The target is a DUF5348 domain-containing protein from Paenibacillaceae.

Target sequence: MRKNAFLTYDPSKDQWGVKLRGRWYRMSCGERFGLKIGRTYVGCRLELDTTWYVELPDNTRFILHPRSAYSVSVEA

Starting minibinder sequence: GEEEEIIEEIFEEIVEEEASGASVSVRRQVLRILLLSLQIFKNAPTAEEFIKQTLDQLKFNAEHNSDDPELVKVINKVIKRGEKVLKKLEQ

Every structure and every effect on binding described here is a computed prediction rather than a measurement.

The first step is F60H. In the binder's third helix, Phe60 rests against the target's Thr51, Tyr53, Arg61 and Ile63. The model says the mutation weakens the interface. His60 keeps only the contact with Ile63, so the smaller, more polar ring seems to cover this patch less well. The starting design remains the parent sequence.

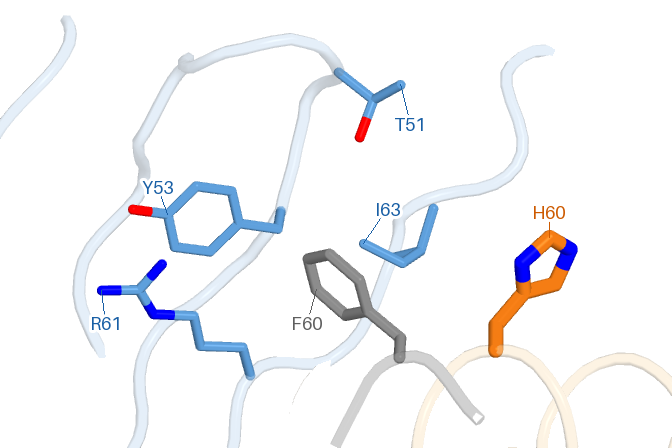
F60H near target Thr51, Tyr53, Arg61 and Ile63, with the old side chain in gray, the new one in orange and target residues in blue. Here and below, any dashes link polar atoms that lie close in one sampled model; a bond that most other predictions lack is treated as absent in the text.

N65S shortens Asn65, a third-helix residue that just grazes the target's Asn59. Compared with the parent sequence, it is predicted to reduce affinity and is dropped. The variant has no reliable pose, and so faint an original contact does little to explain the loss.

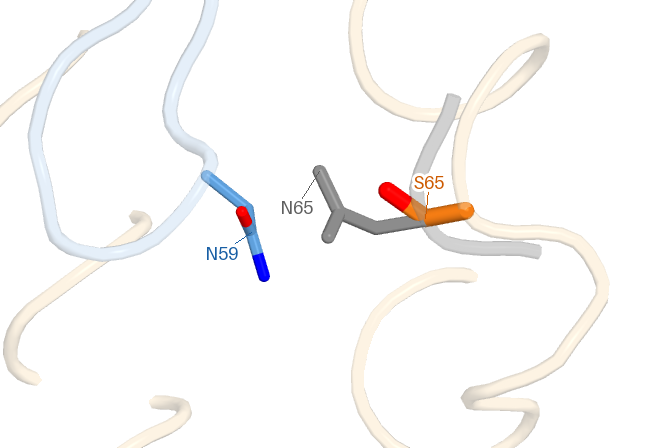
N65S beside target Asn59.

I40F+F60Y changes Ile40, which leans on the target's Phe62 from the second helix, along with Phe60 on its patch around Ile63. In the modelled complex, the pair is roughly affinity-neutral and is not kept. Phe40 reaches target His65 as well as Phe62, while Tyr60 holds Arg61 and Ile63 but leaves Thr51 and Tyr53. Gains and losses may cancel, though the two effects cannot be separated.

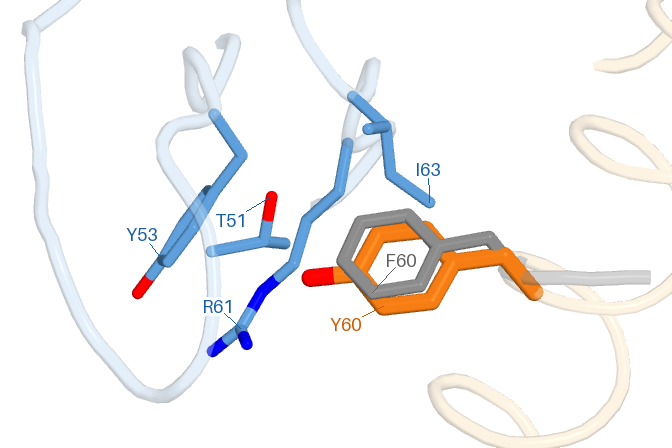
F60Y with target Thr51, Tyr53, Arg61 and Ile63.

E8H replaces Glu8, in the first helix, which only brushes the target's Gly38. From what the model says, it likely diminishes binding greatly, and the parent sequence stands. No dependable pose emerges. Losing a negative charge near target Arg39 could matter, but the direct contacts offer no explanation.

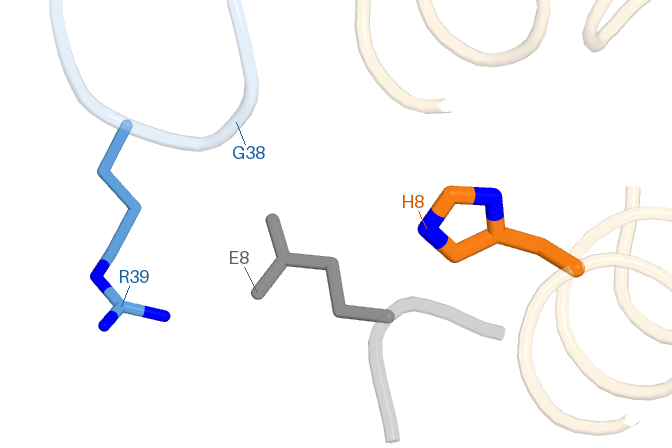
E8H, laid onto the earlier design's pose, near target Gly38 and Arg39.

L35I alters the binder's Leu35, which lies against target Ile37 from the second helix. The binder is now predicted to bind less readily, so the mutation is discarded. The model cannot place it with confidence. Isoleucine branches closer to the backbone, which may suit both the helix and the fit against Ile37 less well.

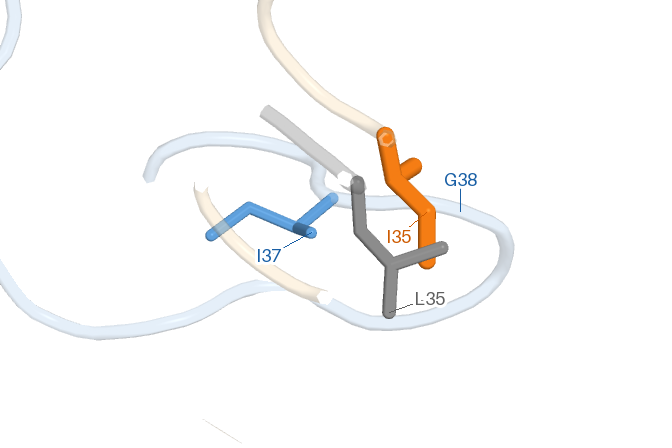
L35I beside target Ile37 and Gly38.

L36W enlarges the neighboring Leu36, which nestles among the target's Leu35, Ile37 and Phe62. The model says this severely weakens the interface, and it is not carried forward. There is no trustworthy pose to inspect, but an indole is plausibly too bulky for a hydrophobic site that leucine already fills.

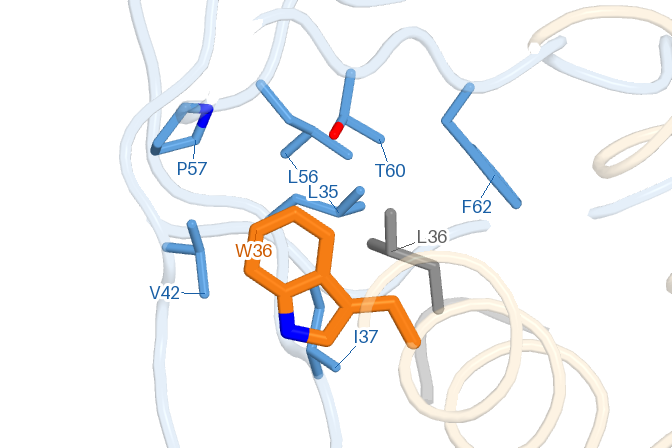
L36W amid target residues including Leu35, Ile37, Leu56 and Phe62.

R32W+Q57N changes two helices. Arg32, in the second, lies along target Ile37 and Leu56 and forms a salt bridge with Asp58. Gln57, in the third, contacts target Phe62 and Ile63 and hydrogen-bonds to the Ile63 backbone. Relative to the parent sequence, the pair is predicted to enhance affinity, and it becomes the new parent.

Trp32 spreads over target Ile37, Val42, Leu56 and Pro57, while Asn57 only skims Phe62 and His65. The pose shifts: binder Arg28 takes over the salt bridge to Asp58, and binder Glu5 loses its own to target Arg39. A broad ring on a hydrophobic patch is an appealing explanation, though this step cannot divide credit between the mutations.

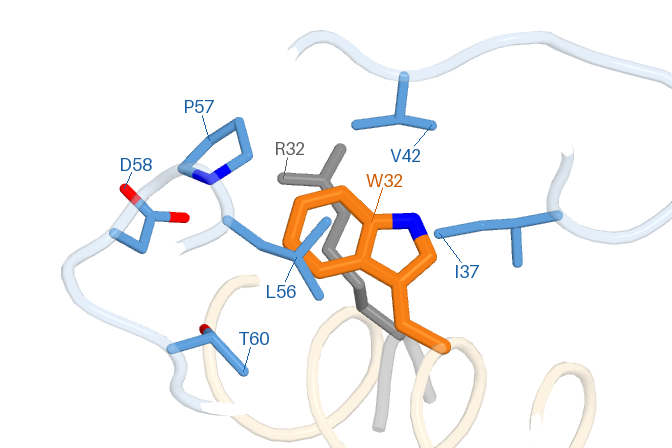
R32W with target Ile37, Val42, Leu56, Pro57, Asp58 and Thr60.

F60D returns to Phe60, which in the shifted pose contacts only target Ile63. For the modelled complex, this is a strongly affinity-enhancing change, and it joins the parent sequence. Asp60 hardly reaches Ile63, while binder Asn65 settles against target Arg61 and binder Ile40 leaves Phe62. The contacts do not readily explain so large a gain. The ring may have become dispensable in the new pose, and a negative charge may suit the neighborhood of Arg61, although no salt bridge appears.

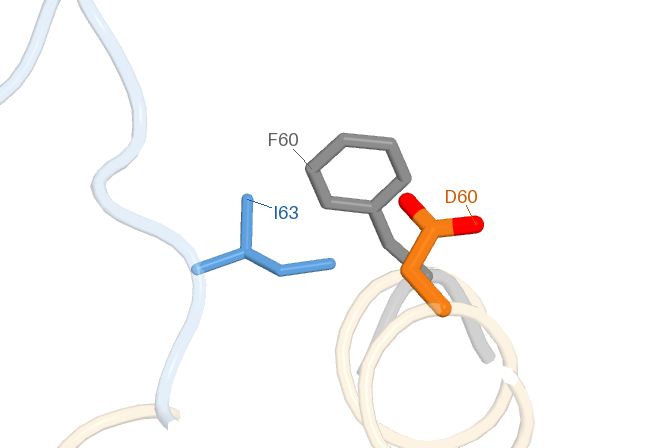
F60D beside target Ile63.

I40A trims Ile40, which now sits against the target's His65, Ser68 and Tyr70. According to the model, it likely diminishes binding, so Ile40 stays. Ala40 still meets Tyr70, and its backbone hydrogen-bonds to Ser68, but His65 is out of reach. A methyl group is probably too small to fill this space.

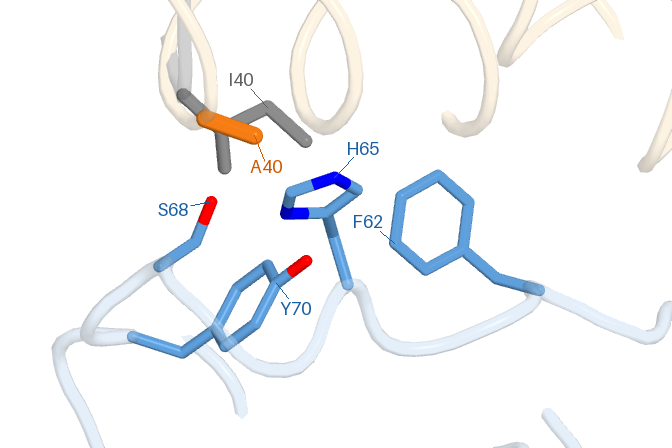
I40A with target Phe62, His65, Ser68 and Tyr70.

W32Y+N61P replaces Trp32, which covers target Ile37, Val42, Leu56, Pro57 and Thr60, and Asn61, which contacts target Phe62 and hydrogen-bonds to the Ile63 backbone. With both mutations, the binder is expected to bind far less readily, and neither is kept. No convincing pose is found. Tyrosine offers less hydrophobic surface, while proline removes a hydrogen-bonding side chain and may kink the third helix; either could be responsible.

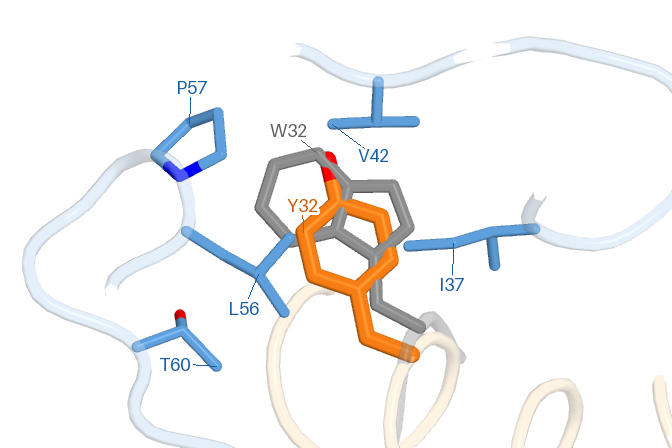
W32Y with target Ile37, Val42, Leu56, Pro57 and Thr60.

A47P changes Ala47, at the start of the third helix, which has no lasting contact with the target. The model says the interface is left essentially intact, and the parent sequence is retained. Pro47 also stays clear of the target. Proline is often tolerated in a helix's first turn, which may explain the indifference.

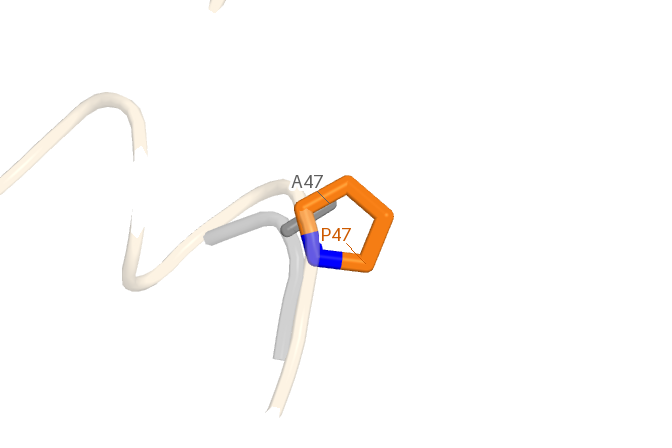
A47P, with no target residue close enough to be drawn.

N57P puts proline midway along the same helix, where Asn57 lightly touches target Phe62. Against the parent sequence, it is predicted to reduce affinity sharply and is set aside. Pro57 makes no stable contact, and binder Gln39 loses its hydrogen bonds to the backbone of target Lys36 and Gly38. Damage that far away suggests a distorted helix that changes how the binder sits.

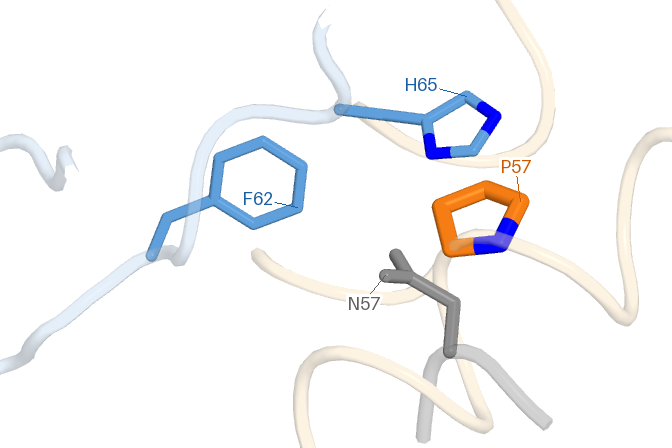
N57P near target Phe62 and His65.

L36N swaps Leu36, still held among target Leu35, Ile37 and Phe62, for a polar residue of similar size. For the predicted complex, this is a strongly affinity-reducing change, so leucine stays. The binder's placement becomes uncertain. Burying an amide among hydrophobic groups is probably costly, and together with L36W this suggests the site selects for both size and hydrophobicity.

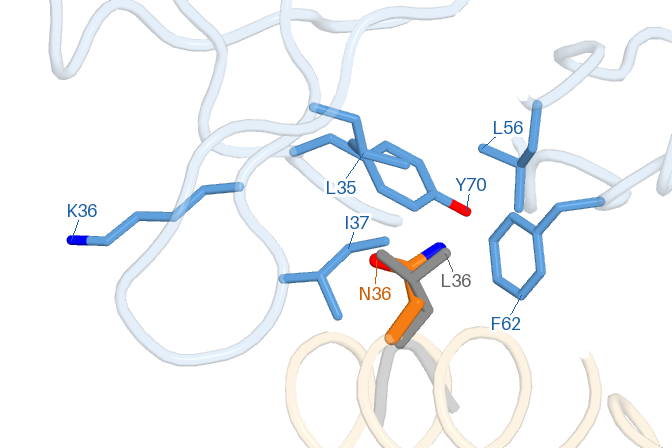
L36N amid target residues including Leu35, Ile37, Phe62 and Tyr70.

I33F enlarges Ile33, which presses on target Thr60 and Phe62 from the second helix. The model indicates that it likely diminishes binding a great deal, and it is dropped. Phe33 keeps those contacts and adds target Arg61, but binder Asn65 no longer lies against that arginine. The ring may crowd the site, so an added contact need not mean a better fit.

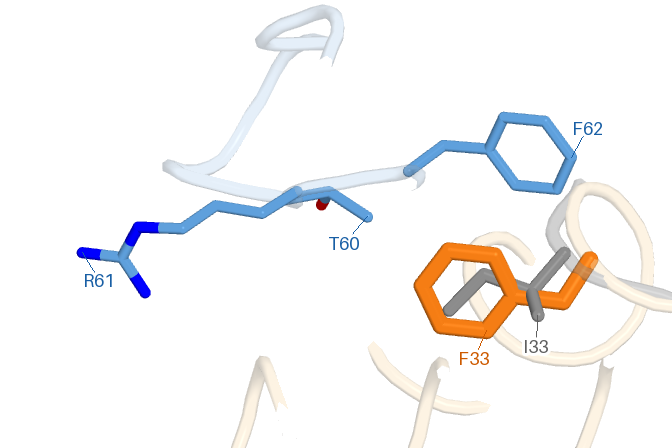
I33F with target Thr60, Arg61 and Phe62.

D60N+N65R removes the charge from Asp60, which grazes target Ile63, and adds one in place of Asn65, which lies against target Arg61 and hydrogen-bonds to its backbone. The resulting binder is predicted to bind much less readily, leaving the parent sequence unchanged. Asn60 still skims Ile63, and Arg65 touches Arg61 without the hydrogen bond. Binder Gln29 also loses its hydrogen bonds to target Asp58 and Thr60. Both mutations make the surface near Arg61 more positive, which may be unfavorable, but neither is tested alone.

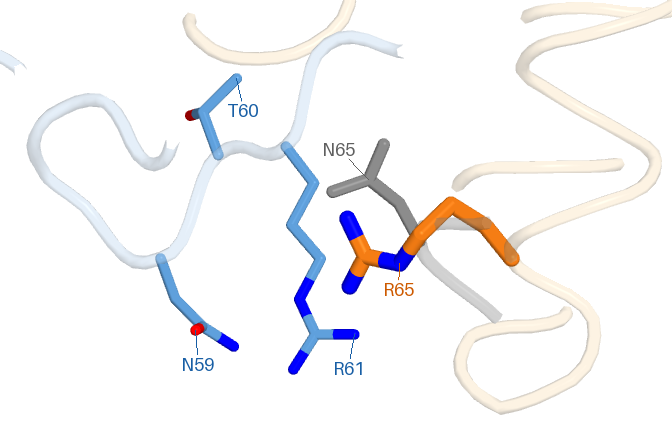
N65R with target Asn59, Thr60 and Arg61.

W32V shrinks Trp32, the residue spanning target Ile37, Val42, Leu56, Pro57 and Thr60. The model says this greatly weakens the interface, so tryptophan is kept. Val32 makes only glancing contact with Ile37 and Leu56, and binder Ile33 comes away from target Phe62. This single mutation supports the idea that the patch needs a large surface as well as a hydrophobic one.

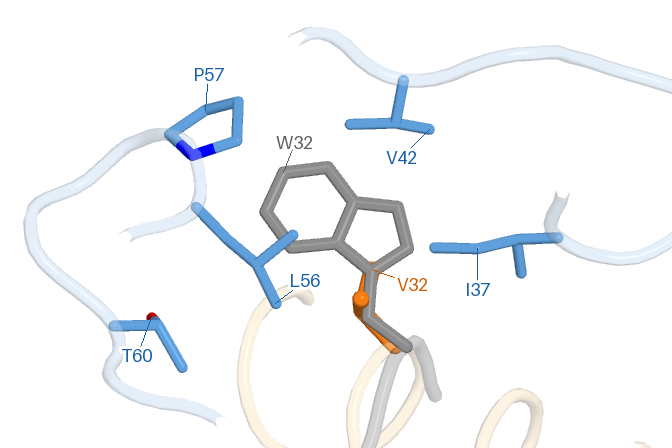
W32V with target Ile37, Val42, Leu56, Pro57 and Thr60.

H64I replaces His64, in the third helix, which rests on target Ile63. Compared with the parent sequence, it is predicted to enhance affinity and is carried forward. Ile64 keeps Ile63 and also meets target Tyr53 and Arg61. A nonpolar side chain probably fits well on this patch, which Phe60 covered in the starting design.

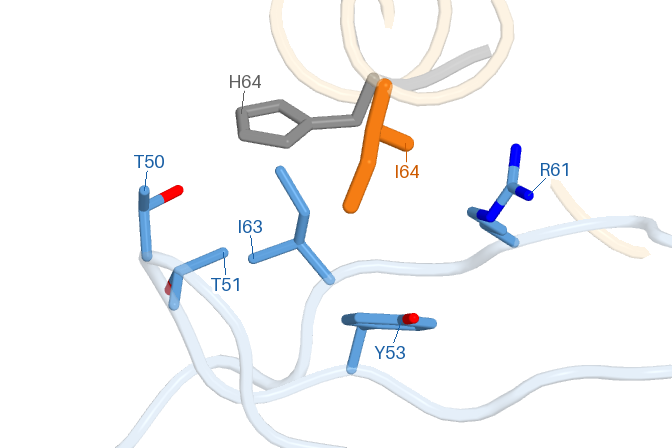
H64I with target Thr50, Thr51, Tyr53, Arg61 and Ile63.

The best design overall carries R32W+Q57N+F60D+H64I. It has a confidently modelled interface and is predicted to bind far better than the starting design.

Final sequence: GEEEEIIEEIFEEIVEEEASGASVSVRRQVLWILLLSLQIFKNAPTAEEFIKQTLDNLKDNAEINSDDPELVKVINKVIKRGEKVLKKLEQ

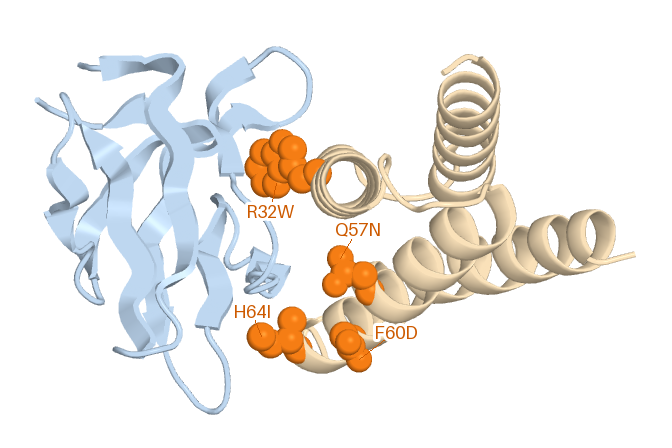
The final complex, with the target in pale blue, the binder in pale orange and the side chains that differ from the start as orange spheres.

The predictions favor a hydrophobic face on the binder's second helix, matched closely to the target's strands. They favor a large aromatic, tryptophan, at binder position 32 over target Ile37, Val42, Leu56 and Pro57. Around it they prefer the aliphatic Ile33, Leu35 and Leu36 against target Ile37 and Phe62, and something larger than alanine at position 40. On the third helix they favor isoleucine at 64 against target Tyr53, Arg61 and Ile63 and, once the pose has shifted, aspartate over phenylalanine at 60.

Polar binder residues border this core in the model. Ser25, Arg28 and Gln29 engage target Asp58, while Gln39, Asn61 and Asn65 hydrogen-bond to the target's backbone, though most of these are not tested individually. The predictions disfavor the aromatic rings tried at 33 and 36, a polar residue at 36, a small one at 32, proline in the middle of the third helix, histidine for Glu8, serine for Asn65 and, more tentatively, added positive charge near target Arg61.